The target is a STAS/SEC14 domain-containing protein. Its binding site is a largely helical surface, rich in aliphatic and aromatic side chains, with some charged and polar residues among them.

The target sequence is: MIHLIDTADNVVAFRALAEVTKDDFQAVVVPSIDKLVKRINEINFLLVLDTDIGNFTSGAWLQDILVGLKHLGKWNRAAIVSDSDEIISFTNGFSYVVPGEFRGFKKLDFNKALNWAEGNI

The starting design is a 94-residue minibinder: QYYLLSRIKDPKKRKKAKKIVRKFIKDFKKFIKEVIADLDDDGDLADKDFKKHEKKLDKLINKYNRKLEKVLGPGGLTIQELLALALQLAVANQ

Here is the predicted structure of the unmutated complex.
Amino acid sequence: MIHLIDTADNVVAFRALAEVTKDDFQAVVVPSIDKLVKRINEINFLLVLDTDIGNFTSGAWLQDILVGLKHLGKWNRAAIVSDSDEIISFTNGFSYVVPGEFRGFKKLDFNKALNWAEGNI
Amino acid sequence: QYYLLSRIKDPKKRKKAKKIVRKFIKDFKKFIKEVIADLDDDGDLADKDFKKHEKKLDKLINKYNRKLEKVLGPGGLTIQELLALALQLAVANQ
Repeated sequence: MIHLIDTADNVVAFRALAEVTKDDFQAVVVPSIDKLVKRINEINFLLVLDTDIGNFTSGAWLQDILVGLKHLGKWNRAAIVSDSDEIISFTNGFSYVVPGEFRGFKKLDFNKALNWAEGNI
Repeated sequence: QYYLLSRIKDPKKRKKAKKIVRKFIKDFKKFIKEVIADLDDDGDLADKDFKKHEKKLDKLINKYNRKLEKVLGPGGLTIQELLALALQLAVANQ
């Protein structure tokens, strides 16, 4: 399941829990990103992982790929909120290989993650 | 590209995992090219093409997770961790 998180108007924020499917991306993530890009032509993104990343179905991963391809060059800041040290380390290292800024945050640091994705810090 | 490999302490296991990761990235790049070839003008897949590529991706994920588990055991590097890295490398080449 993916839930929208209410946030500033320049960020799209989501919480993932239990199983994450193609339908979750299509119903929640894709429309939110499409609207943000239409309005400000850049993507600031936050995702809270309250589930194991292995609970993302192959359809969810494919839809994530399609969203990435559709908006090439528009990804600005992406925050991943997780208590997994592996996911945080991976996310932080991602900035060295692709355009855009990618950062991992502990769940305790959710407000810091949100402020960072908004461009306030 | 090897931040995930650095947590593997055994040099033999790390070398084997590195080979598996390189093969996965090669296969994943080919998969991305096939997806791109089926995109419509809006950057979307028709339902039949989505189902086709979903099955291909599922097979790719399972294949390389099994290869990694054989070398690293349970709780080692997973293909889901590799997907985010490989996706950005494949997209950057397009």

All structures and binding outcomes here come from computational predictions of the complex, not from measurements. Each variant carries substitutions in the binder and is compared with the design it is made from, the best so far, called the incumbent.

What happens when Leu45Tyr, in a loop, is combined with Gln88Ser, in the fourth helix? Computed binding goes down sharply. Tyrosine keeps leucine's contact with target Leu66, while serine still meets target Phe94 but loses Val98. A bulkier loop residue, a shorter helix residue or both could be responsible.

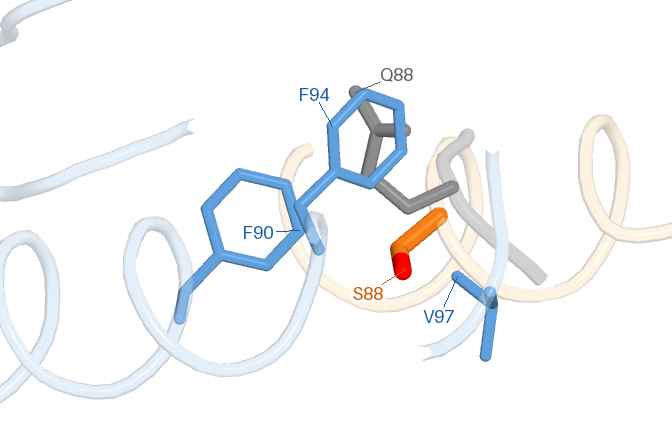
Gln88Ser near target Phe90, Phe94 and Val97, with the old binder laid onto the new pose, the old side chain gray, the new one orange and target residues blue. Each close-up shows one of several predicted models, with close polar atoms joined by dashes; the text goes by what most predictions agree on, which may be fewer bonds.

How does the binder fare with Phe50Gln in its second helix and Val91Met in its fourth? The pair is predicted to be neutral. Binder Phe50 lies across target Lys22, Gly59, Leu62, Gln63 and Leu66. Glutamine keeps the Leu66 contact and hydrogen-bonds to target Gln26 and Gln63, while methionine retains target Leu69 but loses Leu72. The hydrogen bonds, with a new salt bridge from binder Glu54 to target Lys22, may offset the lost packing.

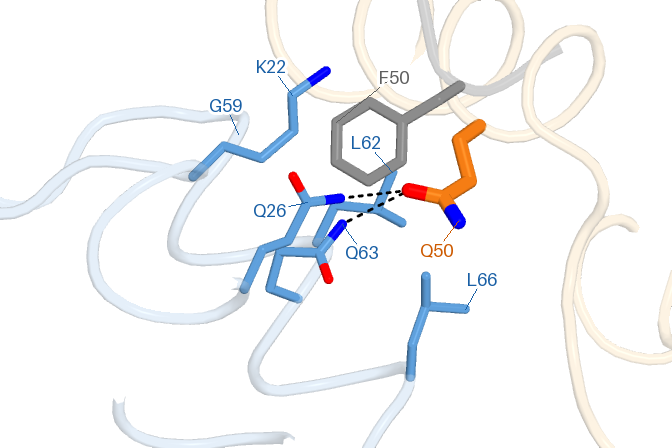
Phe50Gln beside target Lys22, Gln26, Gln63 and Leu66.

What about Arg7Lys, in the N-terminal loop, together with Phe50Leu? Computed binding hardly moves. Lysine forms a salt bridge with target Glu86, against which arginine rests. Leucine only grazes the patch around target Leu62 and Leu66, but binder Glu54 again pairs with target Lys22, so charge pairing plausibly compensates.

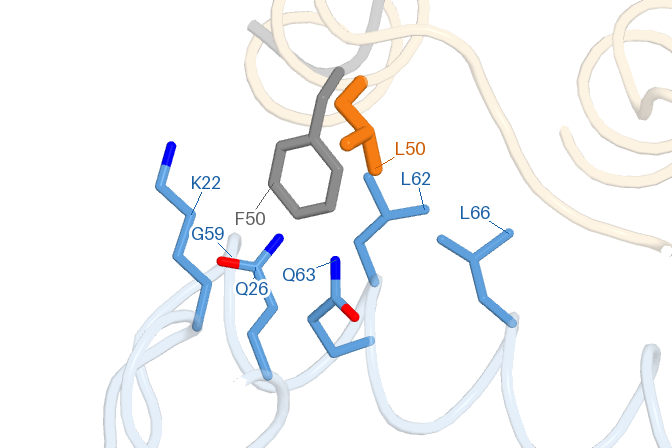
Phe50Leu beside target Gln26, Leu62, Gln63 and Leu66.

What does Leu45Arg do on its own? It is predicted to be strongly deleterious. Leucine sits against target Leu66, whereas the arginine variant cannot be placed reliably, leaving its contacts unknown. A likely reason is that a long, charged side chain suits this hydrophobic spot poorly.

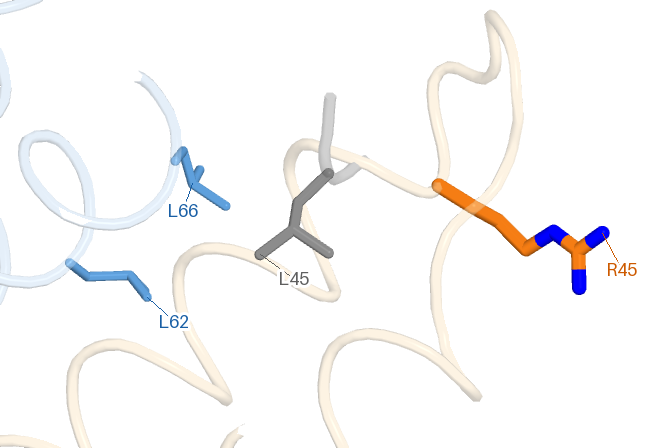
Leu45Arg near target Leu62 and Leu66, with the variant laid onto the earlier design's pose.

How do the loop substitutions Leu4Asp and Asp42His affect the design? Computed binding goes up, and both enter the incumbent. Aspartate largely gives up leucine's contact with target Phe90, and binder position 42 only brushes target Lys70 before and after. Elsewhere, binder Leu77 and Leu82 settle against target Phe90 and binder Tyr2 reaches target Val97, although binder Asp44 loses its salt bridge to target Lys70. The gain may come from this redistributed packing, but neither substitution can be credited alone.

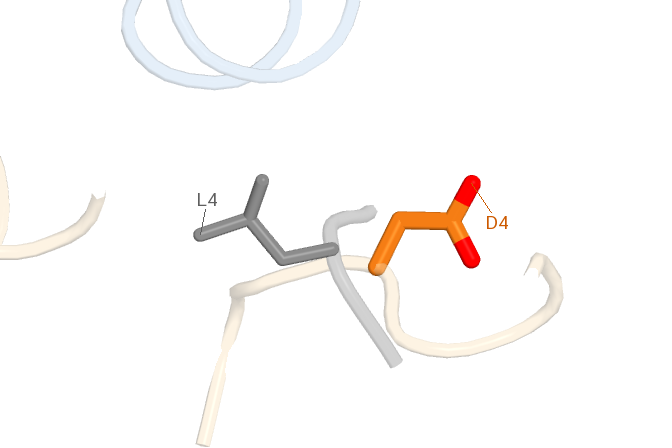
Leu4Asp, with the old binder laid onto the new pose.

What follows from Leu57Trp, in the second helix, with Val91Leu? This variant is predicted to be strongly deleterious. Binder Leu57 rests on target Trp61 and Leu62, whereas tryptophan keeps Trp61 and trades Leu62 for Ser58 and Ile65. The new leucine adds target Gly68 and Leu69 to valine's contact with Leu72. Meanwhile, binder Phe50 and Asp58 lose packing against target Gln63 and Ser58 respectively, suggesting that added bulk disturbs the seating of the second helix.

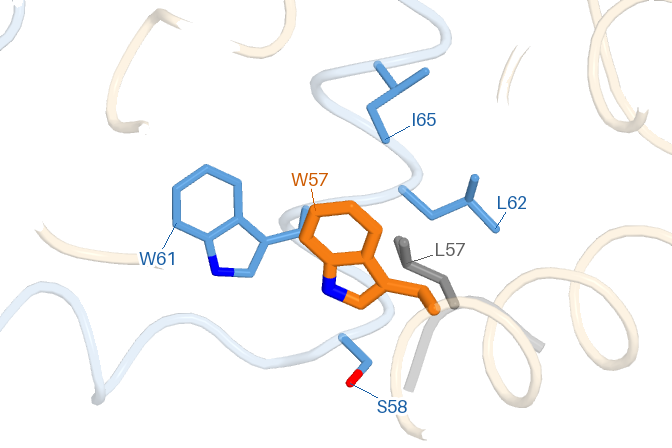
Leu57Trp among target Ser58, Trp61, Leu62 and Ile65.

What is the effect of Leu85Gly, in the third helix? Computed binding goes up greatly, and this variant becomes the incumbent. Leucine lies against target Phe94 and Val97, while glycine only skims target Ile87, Phe90, Thr91 and Phe94. The binder shifts, bringing its Tyr2 onto target Phe94 and Tyr96 and its Tyr3 onto target Phe90, though binder Glu54 loses a hydrogen bond to the backbone of target Gly59. Glycine usually costs helix stability, but here removing the side chain seems to allow a better overall fit.

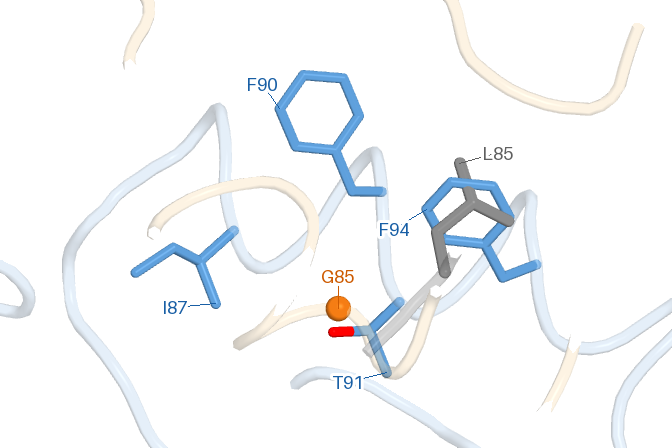
Leu85Gly near target Ile87, Phe90, Thr91 and Phe94, with the old binder laid onto the new pose.

How does this incumbent respond to Leu45Ile with Gly85His? Computed binding goes down steeply. Isoleucine keeps target Leu66 but loses Leu62. Histidine reaches target Ile80, Thr91 and Phe94 and hydrogen-bonds to Thr91, yet binder Tyr2, Tyr3 and Leu82 all lose target Phe94. Refilling position 85 may displace useful packing, although the loop substitution could also contribute.

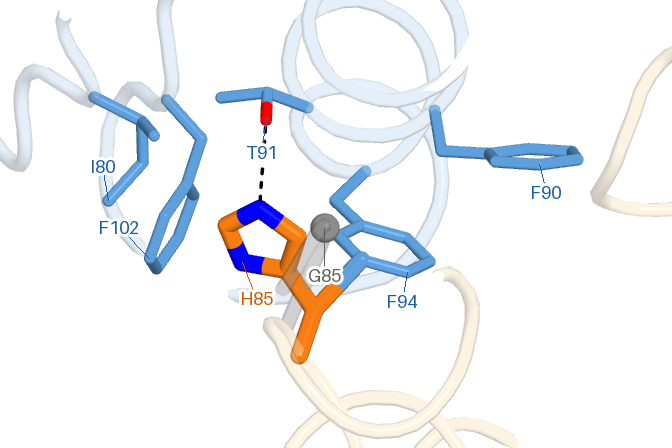
Gly85His near target Ile80, Thr91 and Phe94, with the old binder laid onto the new pose.

What does Leu89Phe bring to the fourth helix? It is predicted to be neutral. The ring keeps leucine's contacts with target Gly68, Val98 and Phe102 and adds Trp75 and Pro99. There appears to be room for it, but the contacts do not explain why the extra packing brings no gain.

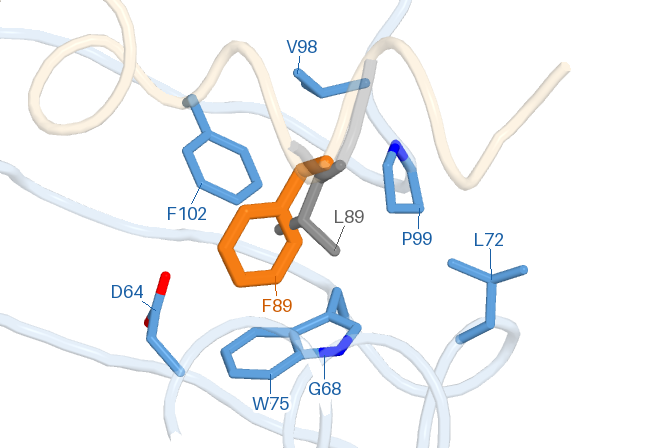
Leu89Phe among target Gly68, Trp75, Val98, Pro99 and Phe102.

And the same exchange in the third helix, Leu82Phe? Computed binding is essentially unchanged. Both side chains lie against target Phe90 and Phe94, so either hydrophobic shape seems adequate.

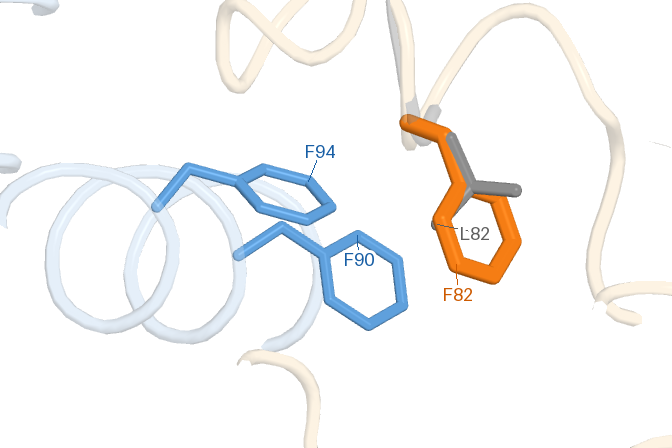
Leu82Phe beside target Phe90 and Phe94.

What comes of Gln80Asp, also in the third helix? The substitution is predicted to be highly deleterious. Glutamine spans target Ile53 and Trp61, but aspartate meets only Trp61, and the binder moves. The shorter side chain probably covers this nonpolar surface less well while placing a charge beside it.

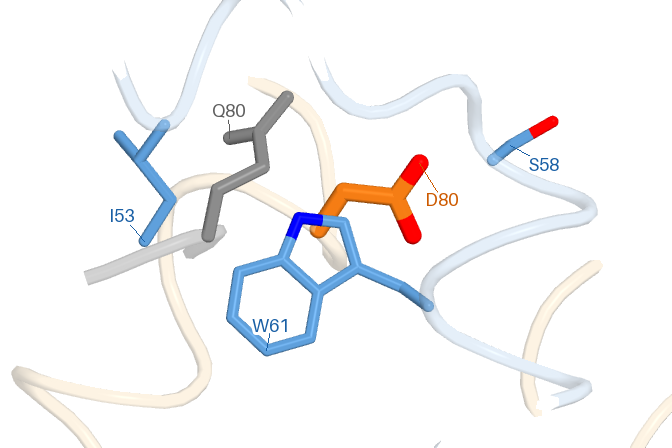
Gln80Asp near target Ile53, Ser58 and Trp61.

How do Asp58Ser, in the second helix, and Asn93Ile, near the C-terminus, work out together? Computed binding stays about level. Serine loses aspartate's hydrogen bond to target Ser58. Isoleucine loses asparagine's hydrogen bond to the backbone of target Val97, but keeps Pro99 and adds Leu72. That packing, and a restored hydrogen bond from binder Glu54 to the backbone of target Gly59, may balance the losses.

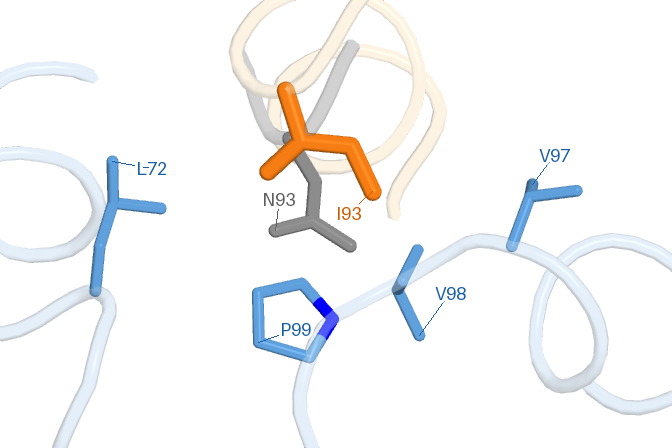
Asn93Ile beside target Leu72, Val97, Val98 and Pro99.

What happens with Leu57Ile? It is predicted to be neutral. Isoleucine touches target Ser58 in place of Trp61 and Leu62, while binder Ile61 takes up contact with target Trp61. A neighbour one helical turn away may thus cover for the change.

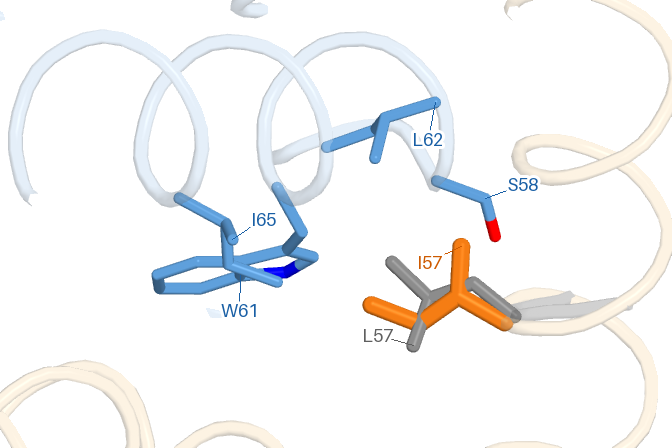
Leu57Ile among target Ser58, Trp61, Leu62 and Ile65.

Where does Arg7Lys lead when paired with His42Asp? Computed binding remains much the same. Arginine lies along target Asp85 and Glu86, and lysine keeps Glu86 while forming a salt bridge with Asp85. Binder position 42 stays at the fringe of target Lys70. This hints that histidine matters little there, although its reversal is not tested alone.

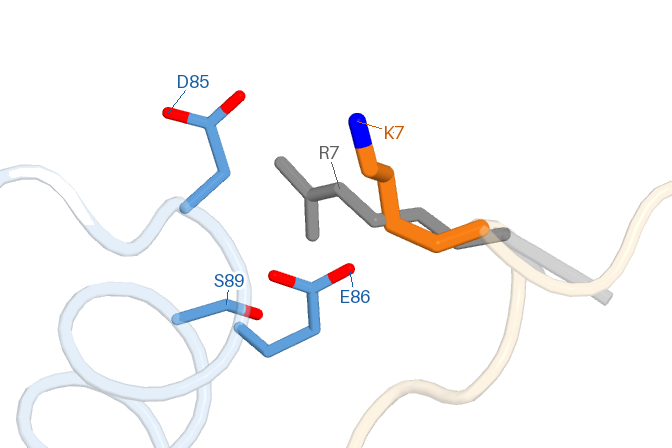
Arg7Lys near target Asp85, Glu86 and Ser89.

What is the result of Phe50Asp? The change is predicted to be neutral. The ring's broad packing gives way to a salt bridge with target Lys22 and a hydrogen bond to target Gln63, and binder Glu54 also pairs with that lysine. This mixed patch apparently accepts polar partners as readily as an aromatic one.

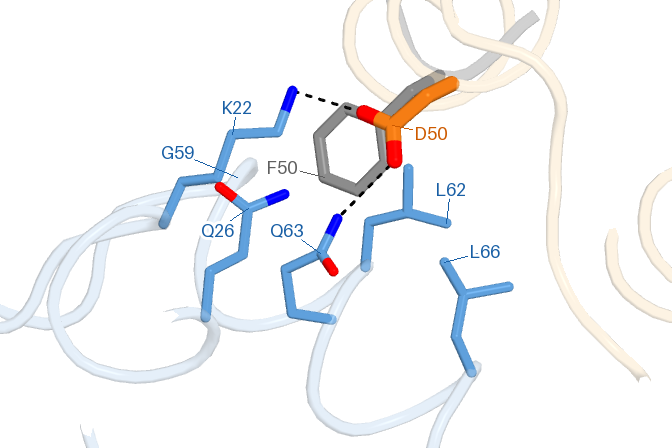
Phe50Asp beside target Lys22, Leu62, Gln63 and Leu66.

How does the design fare with Ile36Gln in the first helix and Leu87Asp in the fourth? Computed binding goes down. Glutamine preserves isoleucine's contact with target Leu69, while aspartate meets target Phe102 instead of Phe94. Binder Tyr2, Tyr3 and Leu89 lose target Tyr96, Phe94 and Val98 respectively. A carboxylate among aromatic rings is a plausible cause, but the more polar residue at binder position 36 may share the blame.

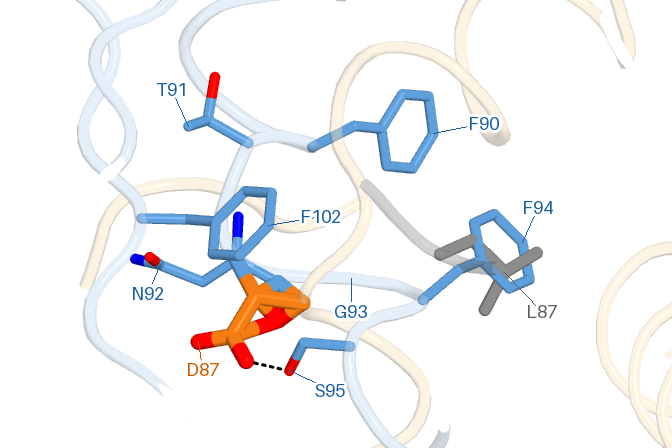
Leu87Asp near target Phe90, Phe94 and Phe102, with the old binder laid onto the new pose.

What do Phe50Glu and Ala86Phe, the latter between the third and fourth helices, do together? They are predicted to be neutral. Glutamate replaces ring packing with a salt bridge to target Lys22 and a hydrogen bond to Gln63. Phenylalanine keeps alanine's contact with target Phe102 and extends to Phe45, Ala78, Ile80 and Thr91, while binder Asn93 loses its hydrogen bond to target Val97. The contacts leave it unclear why so much added packing has no net effect.

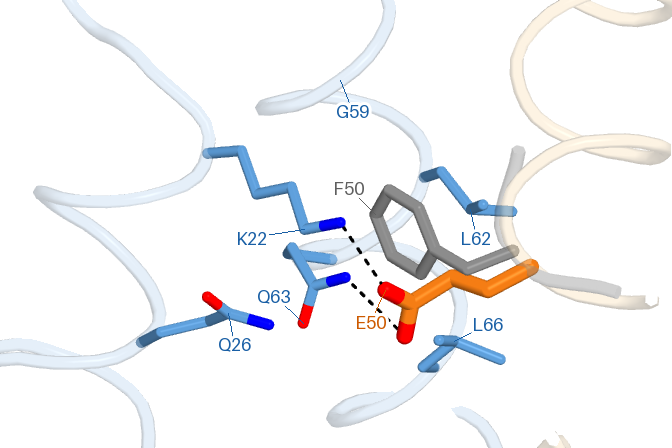
Phe50Glu beside target Lys22, Gln26, Leu62 and Gln63.

The best design overall is the incumbent carrying Leu4Asp, Asp42His and Leu85Gly, whose predicted binding is far better than the start's and whose interface is modelled with confidence.

Its sequence is: QYYDLSRIKDPKKRKKAKKIVRKFIKDFKKFIKEVIADLDDHGDLADKDFKKHEKKLDKLINKYNRKLEKVLGPGGLTIQELLAGALQLAVANQ

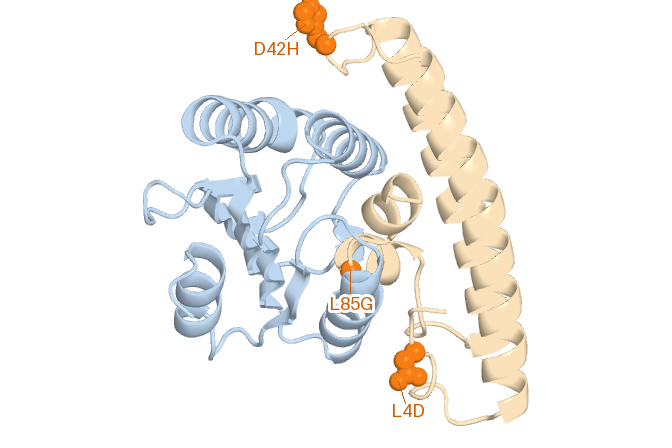
The final complex, with the target pale blue, the binder pale orange and side chains that differ from the start shown as orange spheres.

The predictions favor a binder that covers two hydrophobic regions of this target. Around target Trp61, Leu62, Ile65, Leu66 and Leu69, the interface is carried by nonpolar binder residues Phe28, Ile32, Ile36, Leu45, Leu57 and Leu83. Leucine is the best supported choice at binder position 45, leucine or isoleucine serves at 57, and uncharged glutamine at 80 reaches both target Ile53 and Trp61. Around target Phe90, Phe94 and Phe102, binder Tyr2, Tyr3, Leu82, Leu87 and Leu89 supply aromatic and aliphatic packing, and glycine at 85 appears to give them room to settle.

Other binder positions allow more freedom in the models. Position 50 accepts phenylalanine or polar and acidic partners for target Lys22 and Gln63, position 7 takes arginine or lysine beside target Asp85 and Glu86, and phenylalanine at 82 or 89 is tolerated without benefit. The predictions argue most directly against arginine at 45, aspartate at 80 and a bulky residue such as leucine at 85. Tryptophan at 57, histidine at 85, aspartate at 87 and serine at 88 also call for caution, along with their accompanying substitutions, since each belongs to a pair that lowers computed binding.